User: The target is gluconokinase from Trypanosomatidae.

Target sequence: MSRKVSAVVVCGPSGVGKTTVGRKLAALFKCRFEEADDYHSDANKEKMRSGVPLTDDDRAPWLRRLQKGVLAPCQGLGTASMVLPCSALRRCYRDALRGMDYCKNSKAAANTLQHTDAFFLLLSGDVKLIEERLQARQGHFMSTSLHGSQTATSEALKPTELGSTVDLDDPPSLIATEAAELIRIATTSSLRISPQPPPTDAWPGQRMLQPLSL

Starting minibinder: MTKSERRRAELIAEIYEVVKRLLGKGGEEELIEPVRELLHKYKIYLFTPQAVLNFALQAYRKYLESQ

Folding the sequences together gives this model.
Amino acid sequence: MSRKVSAVVVCGPSGVGKTTVGRKLAALFKCRFEEADDYHSDANKEKMRSGVPLTDDDRAPWLRRLQKGVLAPCQGLGTASMVLPCSALRRCYRDALRGMDYCKNSKAAANTLQHTDAFFLLLSGDVKLIEERLQARQGHFMSTSLHGSQTATSEALKPTELGSTVDLDDPPSLIATEAAELIRIATTSSLRISPQPPPTDAWPGQRMLQPLSL
Amino acid sequence: MTKSERRRAELIAEIYEVVKRLLGKGGEEELIEPVRELLHKYKIYLFTPQAVLNFALQAYRKYLESQ
Repeated sequence: MSRKVSAVVVCGPSGVGKTTVGRKLAALFKCRFEEADDYHSDANKEKMRSGVPLTDDDRAPWLRRLQKGVLAPCQGLGTASMVLPCSALRRCYRDALRGMDYCKNSKAAANTLQHTDAFFLLLSGDVKLIEERLQARQGHFMSTSLHGSQTATSEALKPTELGSTVDLDDPPSLIATEAAELIRIATTSSLRISPQPPPTDAWPGQRMLQPLSL
Repeated sequence: MTKSERRRAELIAEIYEVVKRLLGKGGEEELIEPVRELLHKYKIYLFTPQAVLNFALQAYRKYLESQ
């Protein structure tokens, strides 16, 4: 069974352009776009309005709702059927979105969520640059210490997480275009790494290096 | 030219040199691990050998077209 990239999750600290990049990606793939913040409980939304940081206990049911209600239904629908801007700063949050156990040994293993393949696009940059961009964009005294806390808890992608880290200095259109190319490459089924031997005397690498005929 | 465009051009050039070096020494499978290491250096994580090889061949073609 071939692996499908059913969802694209645009990750990064608050305020760095996840929604802008996500909308451009959704347009390129002509697919659904969902805001992860729309899936917070009323209690979480109230905490966020009042400037109180969410805890991991606050996030757990939110991540479960996203995985079960947004990401899992897209599994198996083919190339990038949905784009989801979501901070997803820690690896355990990204694991939860993929349907893996969230940070804890679950006592309800029979309720394990369905695995979901996702491409994680992590928007990254220098902490100082991110803080400067936040100040310039908002034009008021936003708490840069709160944003710095999010940046300090951000965890880089691991090689086991399908995806790419991109520099925030890049324009959103470039980020979206390059991510779309990577996603298409990741879902392309058919370069011959065939179990069958090539029938030819020609060296296969030489043949593959020729431009494709159109 | 942005910092990211420069980094991508560097990656493409490095992949080209790997492909050129290994072209006459074995099958395309010899490209997979060296190219995967380059991709990881640039924070690009592709799971399947086919995806890595697709990227390598596209990068090789892009480099030749830019010359």

Every structure and effect here comes from computational prediction, with nothing measured in a lab.

Assess whether S4Q with L23V damages binding to the target.

Model: It does; predicted binding suffers. Binder Q4 still touches target D170 but lacks the hydrogen bond S4 makes. In a binder loop, the shorter V23 meets target P211 instead of W203, and the pose shifts. Either mutation could be responsible. The starting design remains the template, the best so far and the basis for the next step.

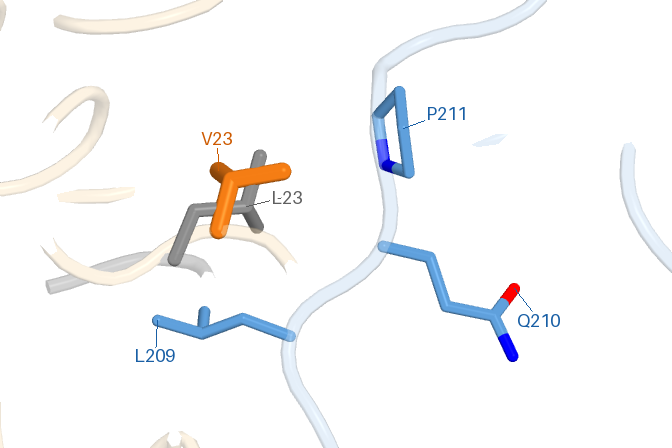
L23V near target P211, with the old binder overlaid on the new pose, the old side chain gray, the new orange and target residues blue. The close-ups each come from a single predicted structure, whose polar contacts are dashed; the text follows the consensus of the predictions, so the two can differ.

User: Describe the binding consequence of H40S with R61W.

Model: Decline, by prediction. In the binder's second helix, S40 loses the histidine's packing against target P159. In the third, W61 reaches target S194 and W203, where arginine only grazes Q210. The binder shifts, and the added aromatic contact apparently fails to compensate.

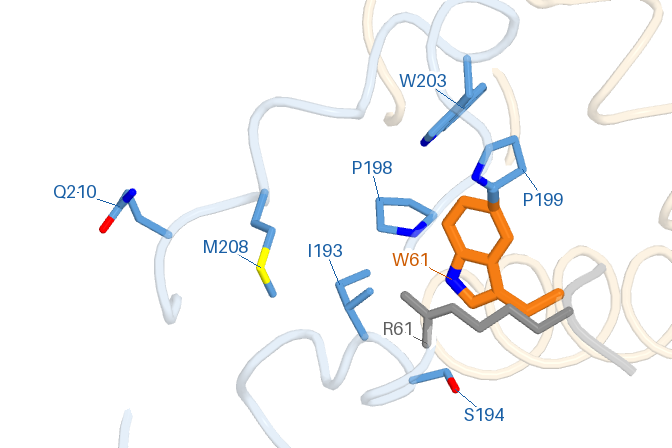
R61W beside target S194, W203 and Q210.

User: How would V19G with I32M change the binder's engagement with the target?

Model: It greatly weakens predicted engagement, and the binder cannot be placed reliably. Neither original residue holds a steady target contact, so contacts don't explain this. Glycine may destabilize the first helix, or methionine may disturb the second helix's packing.

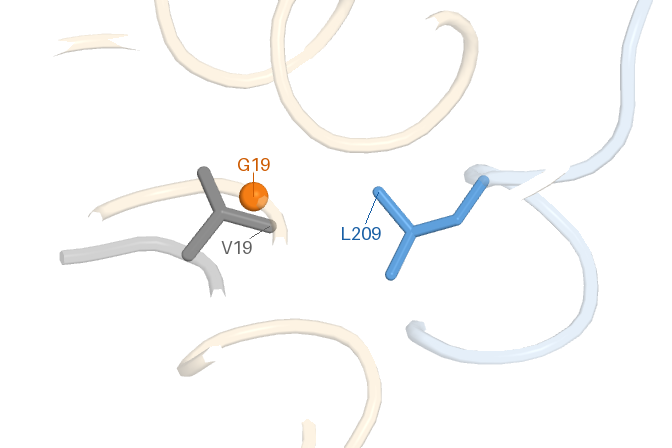
V19G overlaid on the template's pose, near target L209.

User: Is the interaction likely to be reinforced by I12Y with K43G?

Model: Yes, the prediction is that it is reinforced. Binder position 12, in the first helix, has no steady target contact before or after. In the loop after the second helix, G43 gives up lysine's packing on target T165 but keeps the backbone hydrogen bond to it. Binder L31 and L46 gain contacts with target W203 and A186, respectively. Glycine may let the loop settle, though neither mutation is tested alone. Both enter the template.

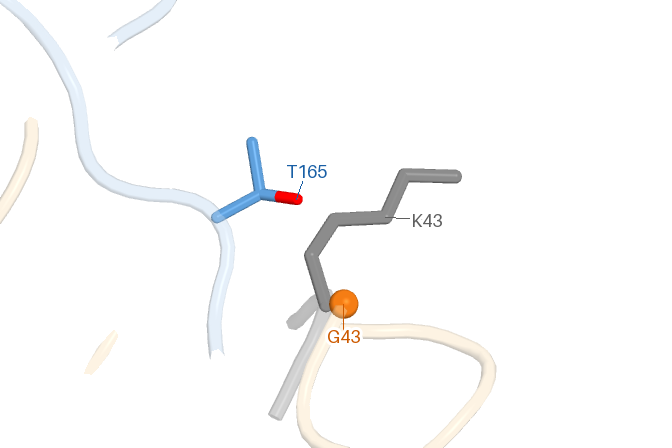
K43G beside target T165.

User: Assess whether E29V damages binding.

Model: It doesn't; predicted binding is stable. Neither side chain at this second-helix position consistently touches the target, which may explain the tolerance. The template keeps E29.

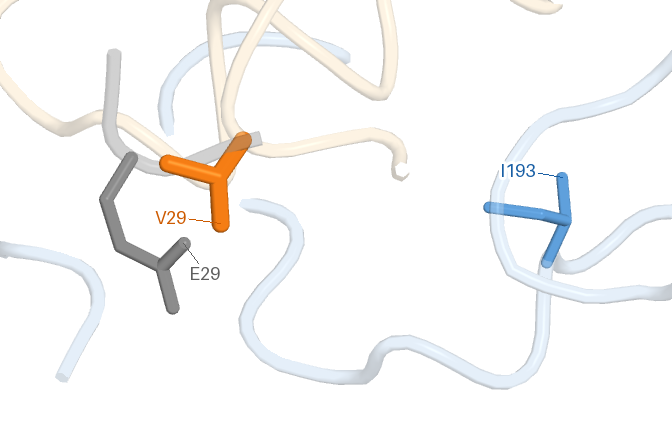
E29V with target I193.

User: Give the binding consequence of E28L.

Model: Decline, as modelled. Binder E28, also in the second helix, lies against target W203, whereas leucine meets M208. The pose moves and binder L31 loses W203 too, so the rearrangement may cost more than the new hydrophobic contact provides.

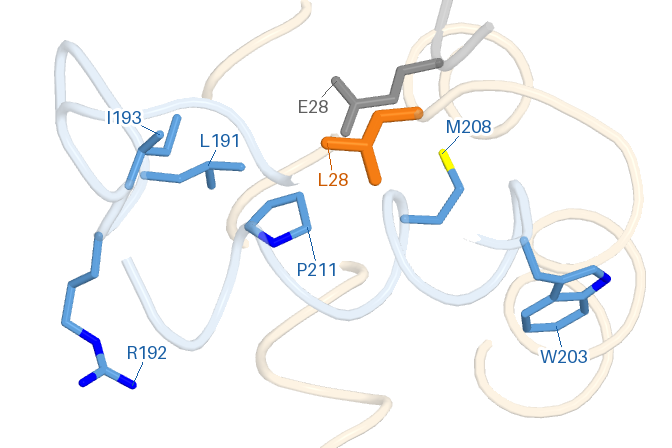
E28L near target W203 and M208.

User: How would T2M with Y45W change engagement?

Model: It weakens computed engagement. At the binder's N-terminus, M2 rests on target P171 and L174, where threonine only brushes D170 and L174. Loop residue W45 keeps tyrosine's backbone bond to target G163 and its packing on L157 and P159, but loses K158. The pose shifts and binder H40 leaves target P159. The larger ring may fit poorly, but its effect isn't isolated.

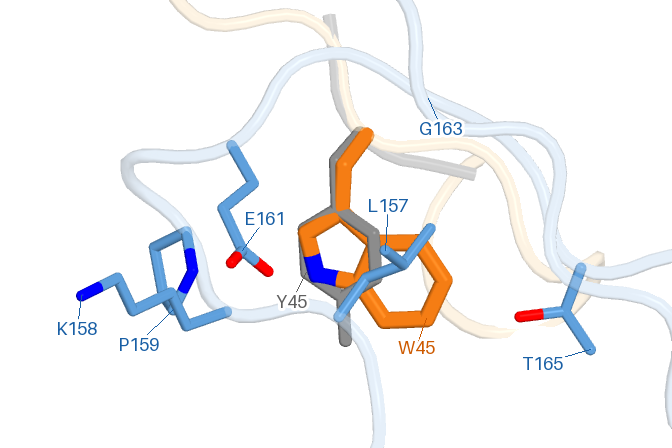
Y45W beside target L157, K158, P159 and G163.

User: Is G24S likely to reinforce the interaction?

Model: No, it is predicted to stay as is. This binder loop position makes no lasting target contact as glycine or serine. The template keeps G24.

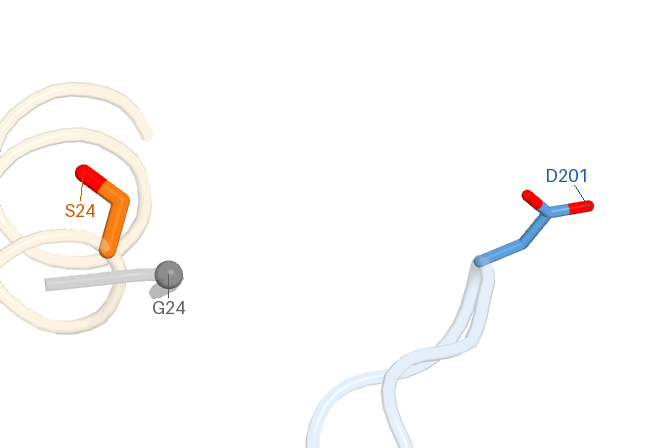
G24S with target D201.

User: Assess whether E28F with Y45F damages binding.

Model: It doesn't; modelled binding is about the same. Binder F45 preserves tyrosine's contacts with target L157, K158, P159 and G163, suggesting that the hydroxyl is dispensable. Binder position 28 trades target W203 for P197. Neither mutation is carried forward.

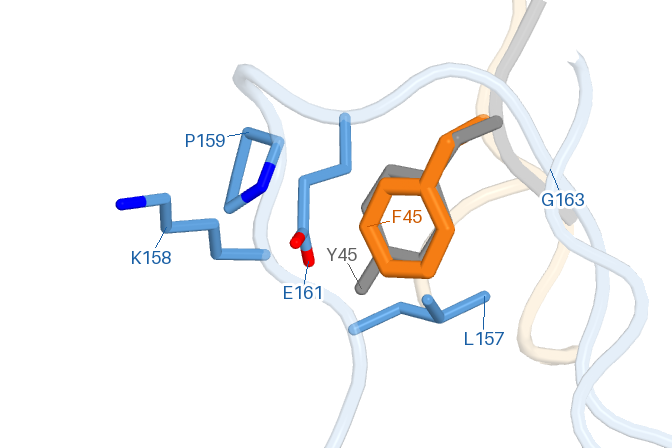
Y45F beside target L157, K158, P159 and G163.

User: What is the binding consequence of N54M with L57A?

Model: Improvement, and a large one in the prediction. Both sit in the binder's third helix. N54 touches target L191, whereas M54 nestles among I185, T188, M208 and L209. A flexible, nonpolar side chain plausibly suits this mostly hydrophobic patch better than an amide. Binder A57 retains leucine's contact with target W203 and adds G205, perhaps by allowing a closer approach. The credit belongs to the pair, and both join the template.

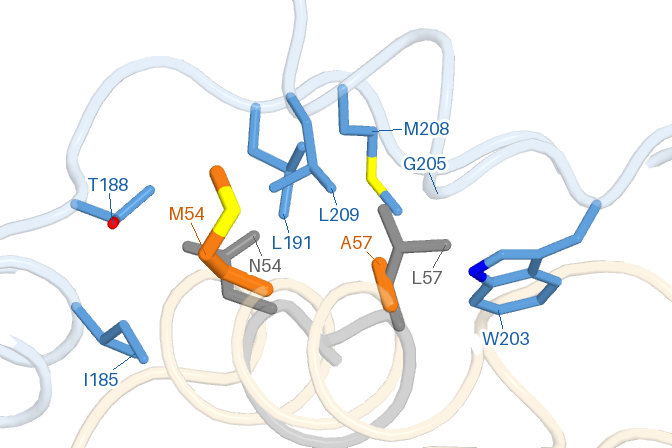
N54M and L57A among target I185, T188, W203, G205, M208 and L209.

User: How would G24D with E28R change engagement?

Model: It leaves predicted engagement essentially unchanged. Binder G24 only skims target P197 and P198, while D24 forms a salt bridge with R207. Binder R28 replaces glutamate's hydrogen bonds to target S194 with bonds to the backbone of M208, Q210 and P211. Binder V19 and L23 also swap partners, so gains and losses may cancel. The template stays.

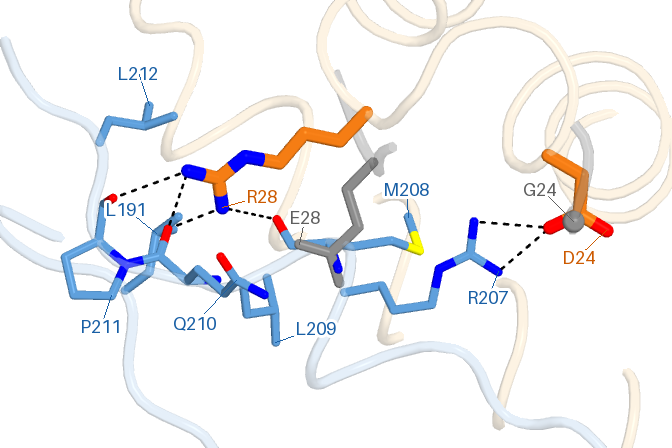
G24D and E28R near target R207, M208, Q210 and P211.

User: Is the interaction likely to be reinforced by L31R with A51R?

Model: No, it is predicted to be severely undermined. In the binder's second helix, R31 keeps target W203 and adds A202. In the third, A51 fits against target I185 and A186, whereas R51 reaches L162 and hydrogen-bonds to the backbone of R3 and A186. The pose shifts, bringing binder E5 near the like-charged target E178. Long, charged side chains may disrupt these nonpolar contacts despite the new bonds.

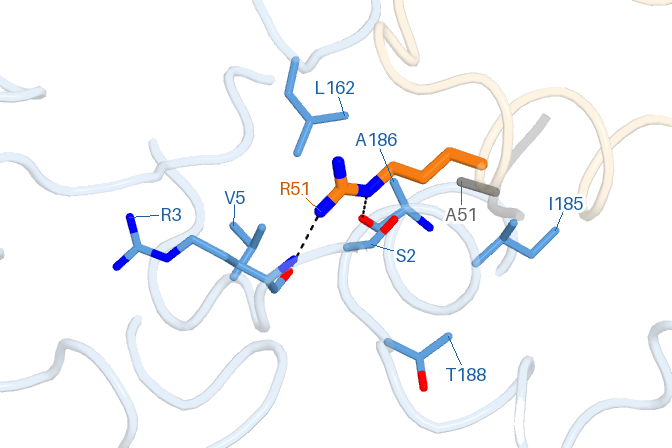
A51R among target R3, L162, I185 and A186.

User: Assess whether K3A with H40L damages binding.

Model: It does; binding is expected to suffer. In the binder's first helix, A3 loses lysine's salt bridge to target D167, while binder L40 loses histidine's contact with target P159. Serine at 40 also loses that contact, but both steps include another mutation, so histidine's own contribution is uncertain.

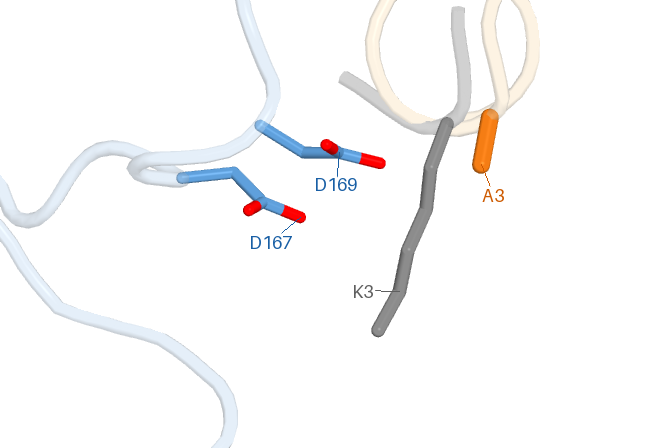
K3A near target D167 and D169.

User: Describe the binding consequence of Q50L with A51Y.

Model: Decline, and a steep one as computed. In the binder's third helix, position 50 moves from target L191 to L209. Binder Y51 keeps alanine's contacts with target I185 and A186 and adds a hydrogen bond to the A186 backbone. Yet the pose shifts, and binder L46 loses target L182, as in the A51R variant. Crowding at 51 could explain both steps, though neither isolates it.

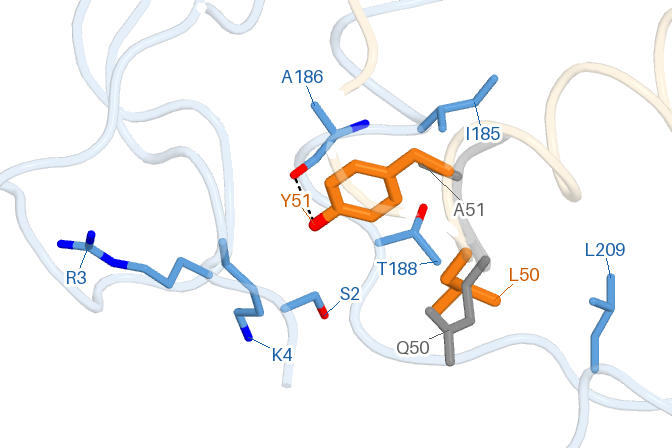
Q50L and A51Y near target I185, A186 and L209.

User: How would L46G change engagement?

Model: It strengthens predicted engagement. Binder loop residue L46 leans on target L182 and A186, while G46 instead makes a backbone-to-backbone hydrogen bond with P159. As the pose shifts, binder S4 gains a hydrogen bond to target E178, and binder R8 a salt bridge to target E181. Glycine's flexibility may bring the loop closer, and binder F47 covers target L182 and A186 in this pose, perhaps making leucine unnecessary. The template takes L46G.

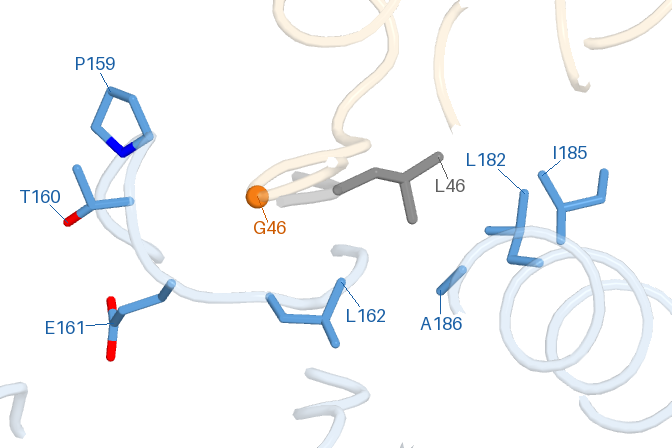
L46G near target P159, L182 and A186.

User: Which design is best overall?

Model: The template carrying I12Y, K43G, L46G, N54M and L57A. It is predicted to bind far better than the start, with a confidently modelled interface.

Its sequence: MTKSERRRAELYAEIYEVVKRLLGKGGEEELIEPVRELLHKYGIYGFTPQAVLMFAAQAYRKYLESQ

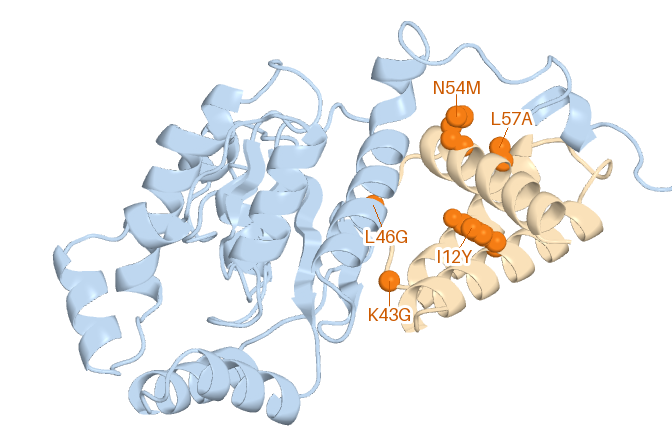
The final complex, with the target pale blue, the binder pale orange and side chains that differ from the start as orange spheres.

User: What does this target want from a binder?

Model: The predictions favor a binder loop that hydrogen-bonds through its backbone to target P159, G163 and T165, with glycine at 43 and 46 and tyrosine or phenylalanine at 45 against target L157 and P159. They also favor nonpolar cover for the target helix bearing L182, I185 and A186, supplied by binder I44, F47, A51, M54 and F55, with a small A57 beside target W203. Around these, binder K3 and R8 pair with target D167 and E181, and binder H40 rests on target P159.

The predictions disfavor leucine at binder position 28. From paired mutations only, they also argue against bulk at 51, tryptophan at 45, replacing K3 or H40, and disturbing V19 or I32. Added contacts appear to help only when the rest of the interface still fits.